Sequence variants of a minibinder against a GYD domain-containing protein

The target is a GYD domain-containing protein from the Terrabacteria group.

Target sequence: MLGIGTTIAAEVVQLPKYAVIGGYTSEAWAKMLDNPGDRATAVRKVAEAVGAKLEQFYWSFGDDDYLAIFDAPDDITAGAISVAVGSSGTLRNLRTIKLITQEEGKKVLEKAKAAKAAYAPPGSREAVGVR

Starting binder sequence: SPADAELDVAERNARFQQRIKDAAGKLIQLLREQMAKHPGEDRAYLKRLLAIAKRLMKRVKAAIPSQLKELDRLVASAVKDIFAFAMAKAAEAQ

Predicted starting complex, target first:
């Protein structure tokens, strides 16, 4: 019971979500063909070590090879995961993307109405001071 | 020092190039093993991948530092293709 007890539990239910996307180096791929292992378990351990939770791990076709979705309490925690796994030298083109829910997206769009109303697009008549 | 920094960069590039060469060598080995196991159109597909892998190995051996990142990506993609082929064949056997 260290820190902020029951408040921490409530925040775990509503933690922000992040996606980590990218590929493996040629060396990592070659090694995994010899010893495939369980990448989801490895990623789950890293997340748990810093107070995050792996939600899903996928292999992907195309230019990217993996997509991991996890819950983390803040950007620092998500960044720690990214640095930890990225520093291994086995990943390439690693990107970390903060995700928002449909409800959060709706709030973004509601706020965007005011911003759009105030914005004069490049080349519009409003951009040049119509008077 | 500038001289020490340049030596460190050269060493990192040489190690990176060697890792790509090792991966390309493994790729070629795996392709030959897979070709021995798969006849017909599957063998023809694997033979095309092997030709690509051999060309990639030549490029890696002759690479300058600016080419290493792209060559790593290409070798990784080729190894991934073997993985996808193996997964597809496992699914067909079920």

All structures are computed rather than measured, and each outcome comes from comparing predicted interfaces.

Step 1. Problem: A84F puts an aromatic ring in place of a methyl group on binder helix 3. How does the variant rank? Solution: It ranks better than the start and becomes the parent sequence, on which further mutations are made. Both side chains only graze target F61. The ring may offer more hydrophobic surface, but the contacts show no clear cause.

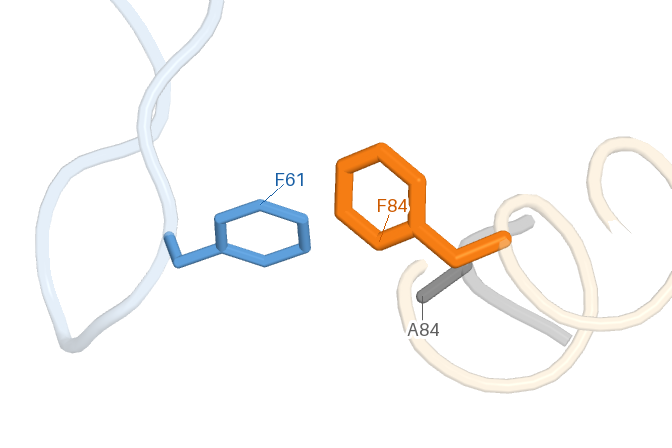
A84F beside target F61, with the old side chain in gray, the new one in orange and the target's residue in blue. Here and below, any dashes link polar atoms that lie close in one sampled model; some don't hold up in repeat predictions, and the text doesn't count them.

Step 2. Problem: What does F83H, one position earlier on helix 3, do to predicted affinity? Solution: Predicted affinity is lower, so F83 stays. Histidine lies against target W29 and L33 just as phenylalanine does, but its smaller, more polar ring is probably a poorer match for these hydrophobic partners.

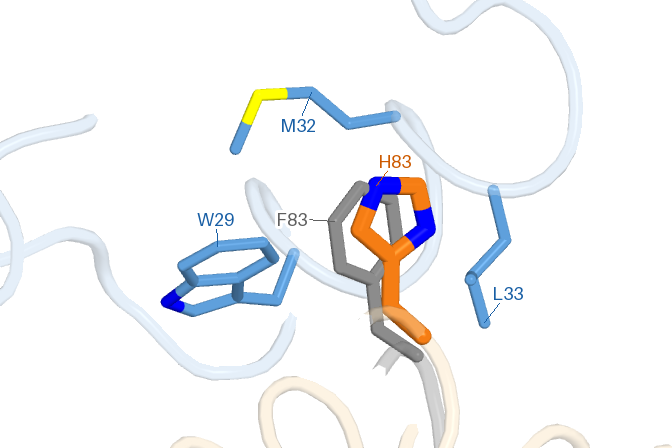
F83H with target W29, M32 and L33.

Step 3. Problem: How does R73P/F83Y, a pair of mutations on helix 3, fare? Solution: It ranks about level with the parent sequence and is not kept. Proline retains the arginine's contact with target R92 but loses its salt bridge to target D63. Tyrosine still covers target W29 and L33 and also reaches target P36. A loss and a gain may cancel, or neither may matter much.

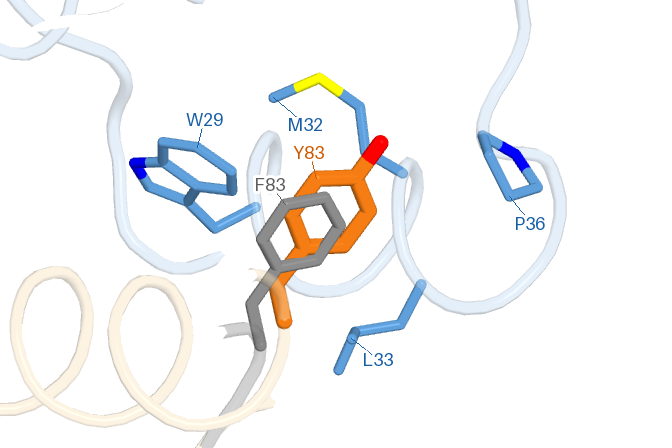
F83Y with target W29, M32, L33 and P36.

Step 4. Problem: A5E adds a negative charge to a loop near the binder's N terminus. What follows? Solution: The mutation is predicted to be harmless, but brings no gain and is left out. Neither alanine nor glutamate makes lasting contact with the target, so the charge presumably has nothing to act on.

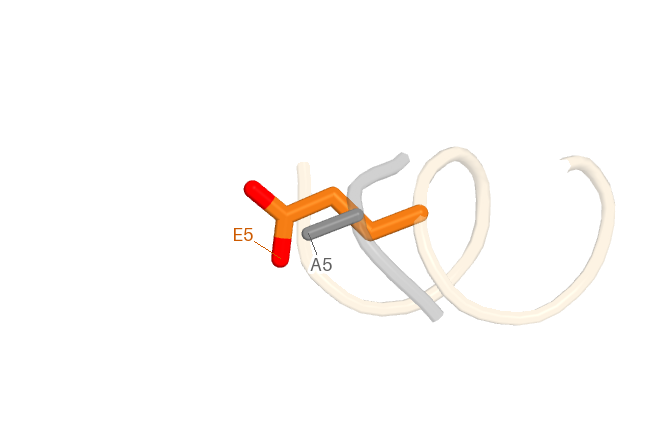
A5E, with no target residue close enough to be drawn.

Step 5. Problem: I82L moves a side-chain branch on helix 3. Where does this variant rank? Solution: It ranks better, and L82 joins the parent sequence. Both isomers rest against target L33, so the contacts leave the gain unexplained. Leucine is generally more at home in a helix than the beta-branched isoleucine, which may contribute.

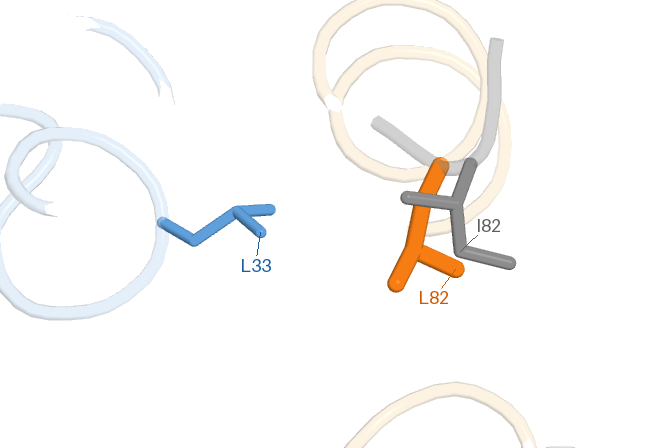
I82L next to target L33.

Step 6. Problem: What is the effect of F83G on helix 3? Solution: Predicted affinity is far lower, and the parent sequence stands. F83 now spreads across target W29, M32, L33 and P36, whereas glycine scarcely reaches target L33. Binder F84 also loses its contact with target W59. Removing the ring probably uncovers a hydrophobic patch, and glycine may loosen the helix too.

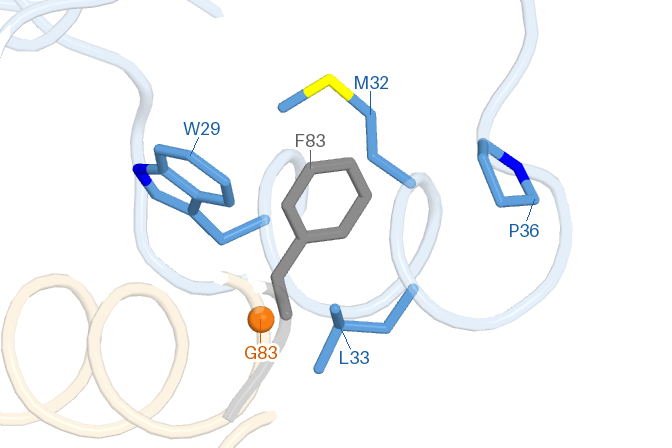
F83G with target W29, M32, L33 and P36.

Step 7. Problem: D72S/K80D changes two charged residues on helix 3. How does it compare? Solution: It ranks far worse and is dropped. In the parent sequence, D72 touches target T25 and hydrogen-bonds to the side chain and backbone of target S26. K80 lies against target W29, hydrogen-bonds to the backbone of target S60 and D64, and forms a salt bridge with target D65. The variant cannot be placed reliably on the target, and this step cannot tell which mutation is responsible.

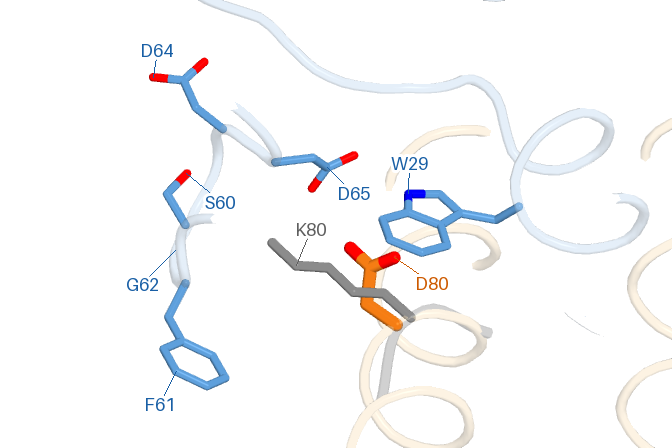
K80D, laid onto the earlier design's pose, with target W29, S60, D64 and D65.

Step 8. Problem: L30T brings a smaller, more polar side chain to binder helix 1. What is predicted? Solution: The mutation is predicted to be helpful and is carried forward. Threonine sits against target L33, as leucine does. A shorter side chain may fit more comfortably here, although no new contact accounts for the gain.

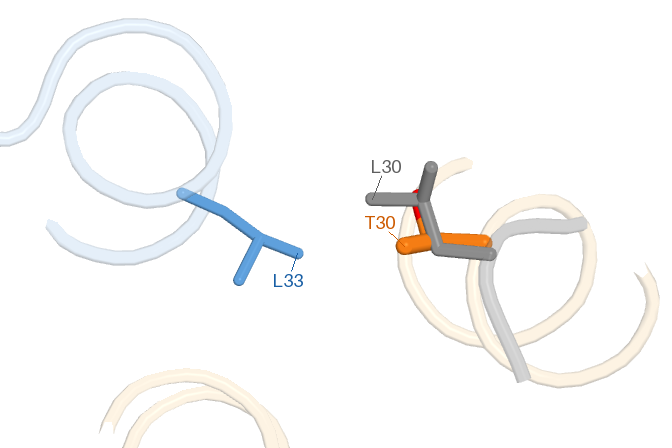
L30T next to target L33.

Step 9. Problem: How does I20Y/K80L, spanning helices 1 and 3, rank? Solution: It ranks far worse, and neither mutation is kept. Binder I20 only brushes target S26, while K80 has several polar partners around target D65 that leucine cannot bond with. The variant has no dependable modelled placement. Chemistry casts suspicion on K80L, but the pair does not isolate it.

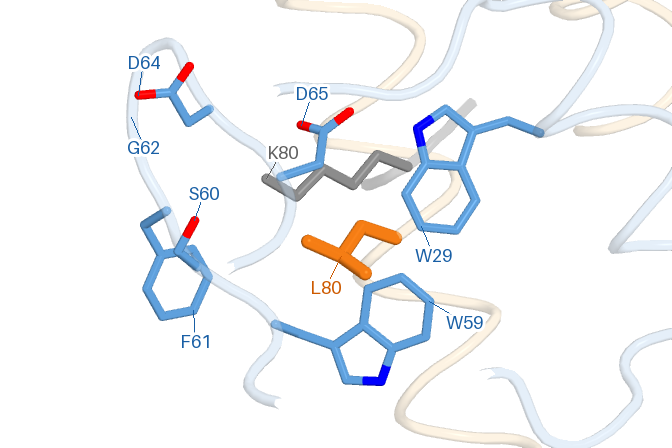
K80L with target W29, W59, S60, D64 and D65.

Step 10. Problem: D72F exchanges a carboxylate for an aromatic ring on helix 3. What happens? Solution: Predicted affinity is much lower, so D72 remains. Aspartate accepts hydrogen bonds from target S26, near the start of a helix, where a negative charge is generally favorable. Phenylalanine offers neither acceptor nor charge and adds bulk, which may be why the binder's position becomes uncertain.

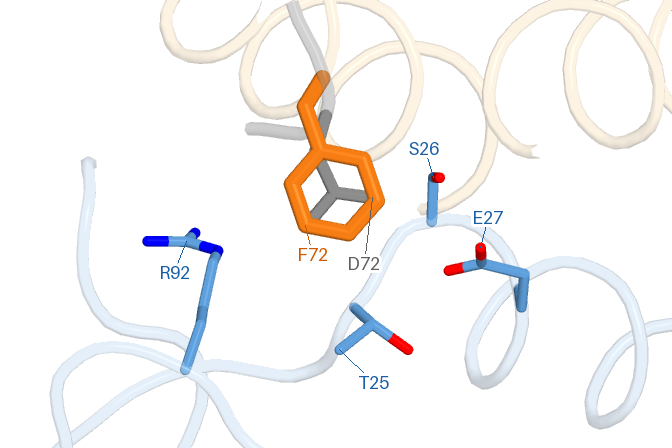
D72F with target T25, S26, E27 and R92.

Step 11. Problem: What does K80L on helix 3 do alone? Solution: It is predicted to be very harmful and is discarded. Again no trustworthy complex emerges, so I20Y is not needed for that result. Leucine could in principle cover target W29, but it lacks the ammonium group that engages target D65 and the backbone of target S60 and D64. That polar network appears central.

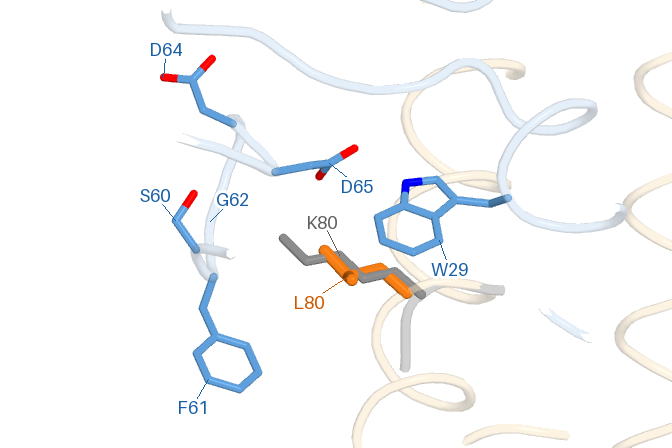
K80L with target W29, S60, D64 and D65.

Step 12. Problem: R19N replaces a long cation with a short amide on helix 1. Does the ranking move? Solution: It stays about the same, and the parent sequence keeps R19. Asparagine still touches target E27, trading the salt bridge for a hydrogen bond. A neutral polar partner seems to be enough here.

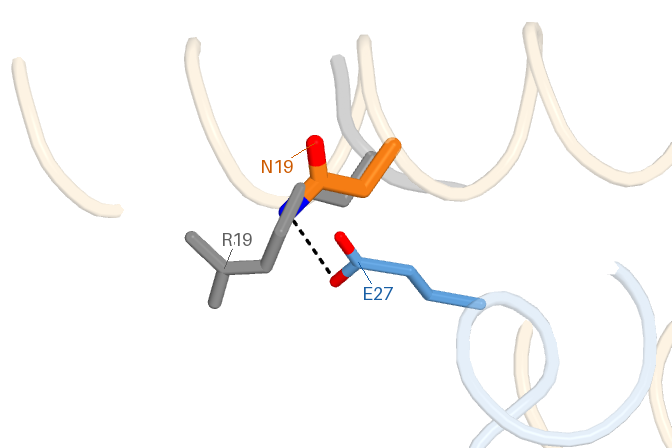
R19N next to target E27.

Step 13. Problem: T30V swaps a hydroxyl for a methyl group on binder helix 1. What is the result? Solution: Predicted affinity is essentially unchanged, and T30 is retained. Valine touches target L33 more lightly than threonine does, suggesting that neither the hydroxyl nor snug packing is crucial at this position.

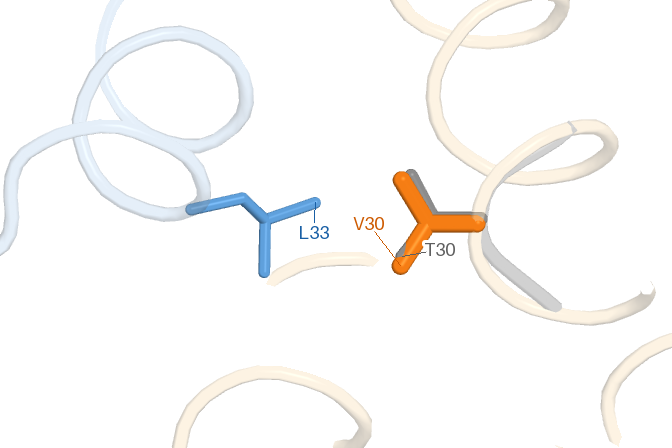
T30V next to target L33.

Step 14. Problem: D8P/M87Q alters the N-terminal loop and helix 3 together. How does it fare? Solution: Predicted affinity is higher, and both mutations enter the parent sequence. Position 8 has no persistent target contact before or after. Q87 skims target P36, where methionine has no stable partner, and binder P2 newly settles against target G89. Proline might reshape the loop, but neither mutation can be credited alone.

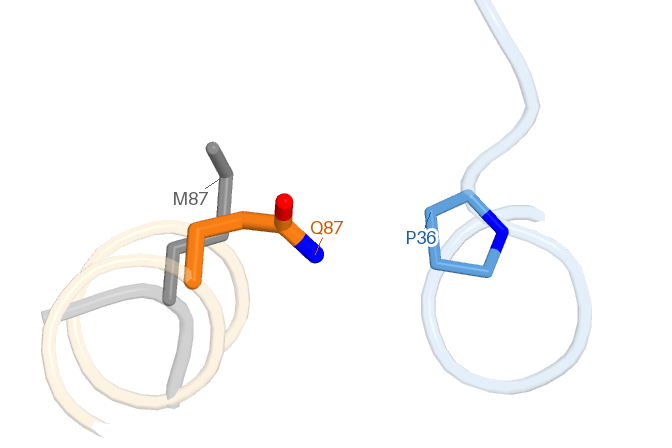
M87Q next to target P36.

Step 15. Problem: F84L substitutes an aliphatic side chain for a ring on helix 3. Where does it rank? Solution: It ranks worse, so F84 stays. In the current parent sequence the ring leans on target W29 and W59, while leucine meets target F61 instead. With alanine also ranking below phenylalanine, a broad aromatic surface seems best suited to the two tryptophans.

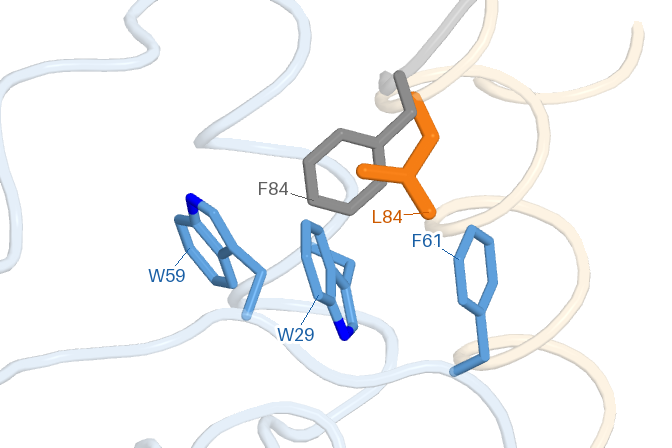
F84L with target W29, W59 and F61.

Step 16. Problem: D72T places a small, neutral polar residue on helix 3. What is expected? Solution: The mutation is predicted to be strongly harmful and is not adopted. Threonine keeps a hydrogen bond to target S26 but loses the one to its backbone. Binder P2, R73 and F83 also lose their packing against target G89, R92 and L33, respectively. The carboxylate's double grip may help seat the whole binder.

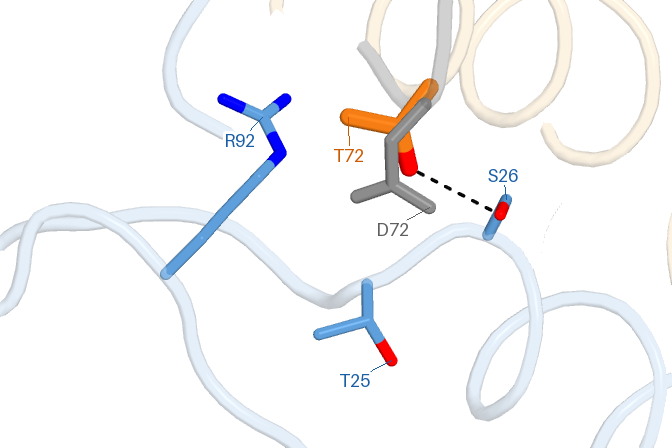
D72T with target T25, S26 and R92.

Step 17. Problem: How does A23R, which gives helix 1 a long, positive side chain, compare? Solution: It ranks far worse, leaving A23 in place. Alanine nestles against target S26, and arginine reaches target E27 as well. However, binder R19 no longer packs against target E27, nor binder K26 against target A30, nor binder P2 against target G89. The extra bulk probably disturbs a close approach between the proteins.

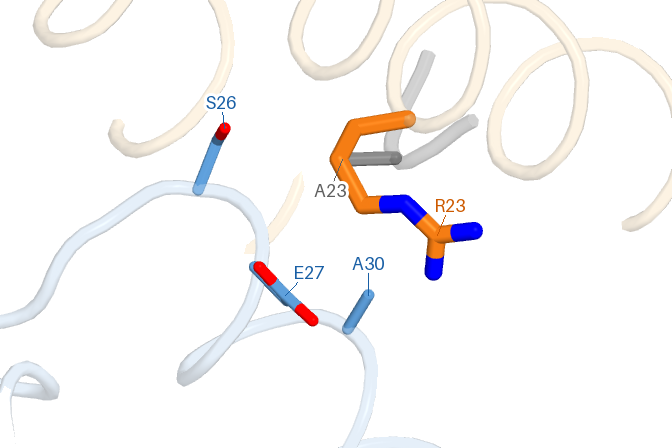
A23R with target S26, E27 and A30.

Step 18. Problem: T30S removes a methyl group on binder helix 1. What is its effect? Solution: It is predicted to be harmless, with no gain, so the parent sequence is unchanged. Threonine's contact with target L33 fades to a light touch with serine. Serine, valine and threonine rank alike, and threonine outranks leucine, so modest size seems to matter more than polarity.

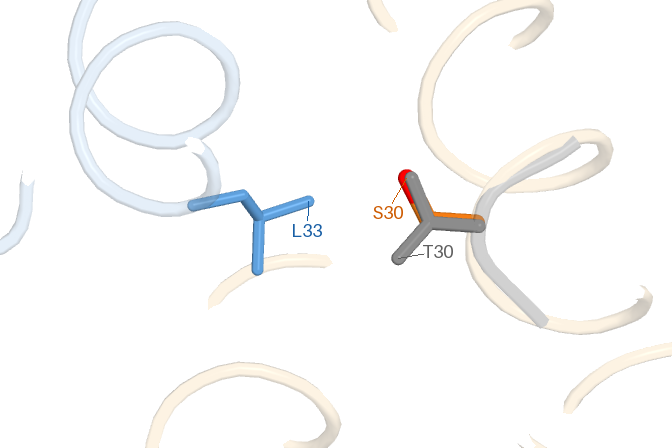
T30S next to target L33.

Step 19. Problem: K80D reverses a charge on helix 3, this time alone. What happens to predicted affinity? Solution: Predicted affinity is far lower, and K80 is kept. The variant finds no reliable position on the target. Aspartate cannot donate lysine's hydrogen bonds to the backbone of target S60 and D64, and probably repels target D65. Since neutral leucine also fares very poorly, losing the lysine is likely damaging even without repulsion.

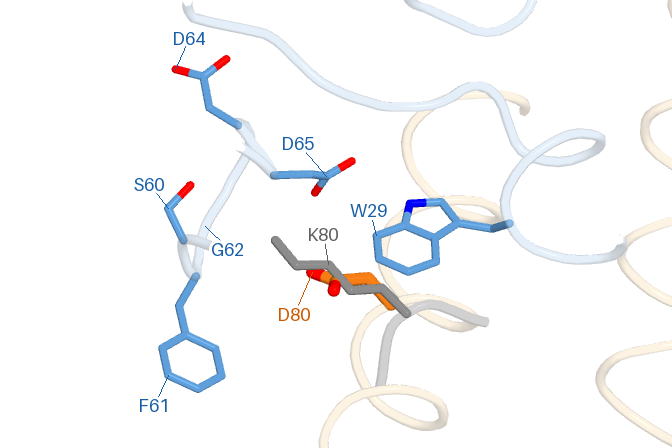
K80D with target W29, S60, D64 and D65.

The best design overall is the parent sequence from step 14, which carries D8P/L30T/I82L/A84F/M87Q. It ranks far better than the start, and its interface is predicted with confidence.

Final binder sequence: SPADAELPVAERNARFQQRIKDAAGKLIQTLREQMAKHPGEDRAYLKRLLAIAKRLMKRVKAAIPSQLKELDRLVASAVKDLFFFAQAKAAEAQ

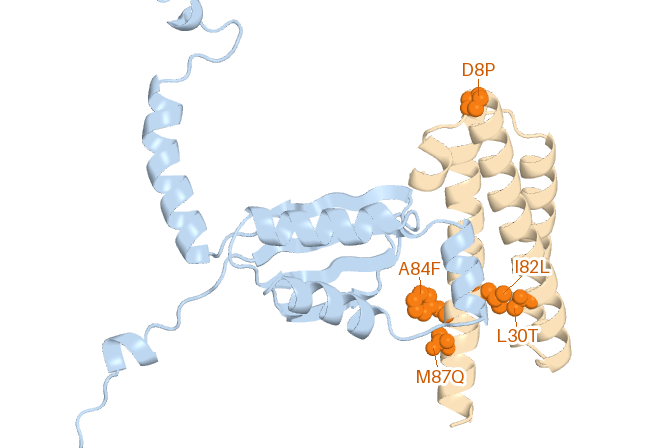
The whole final complex, with the target in pale blue, the binder in pale orange and side chains that differ from the start as orange spheres.

The predictions favor a binder with two polar anchors on helix 3. One is aspartate at 72, bonding to both the side chain and backbone of target S26. The other is lysine at 80, pairing with target D65 and the nearby backbone. Beside them, the favored residues are hydrophobic: phenylalanine at 83 over target W29, M32, L33 and P36, phenylalanine at 84 against target W29 and W59, and leucine at 82 against target L33. Binder V75, A76 and V79 add packing, and binder K26 forms a salt bridge with target D34, though none of these is varied.

On helix 1, the predictions favor alanine at 23 and a compact residue at 30, while position 19 accepts arginine or asparagine. Binder P8 and Q87 are supported only as a pair. The changes predicted to cost most are replacing either polar anchor, stripping the side chain from 83 and putting a bulky arginine at 23. Histidine at 83 and leucine at 84 carry smaller predicted penalties and are also best avoided.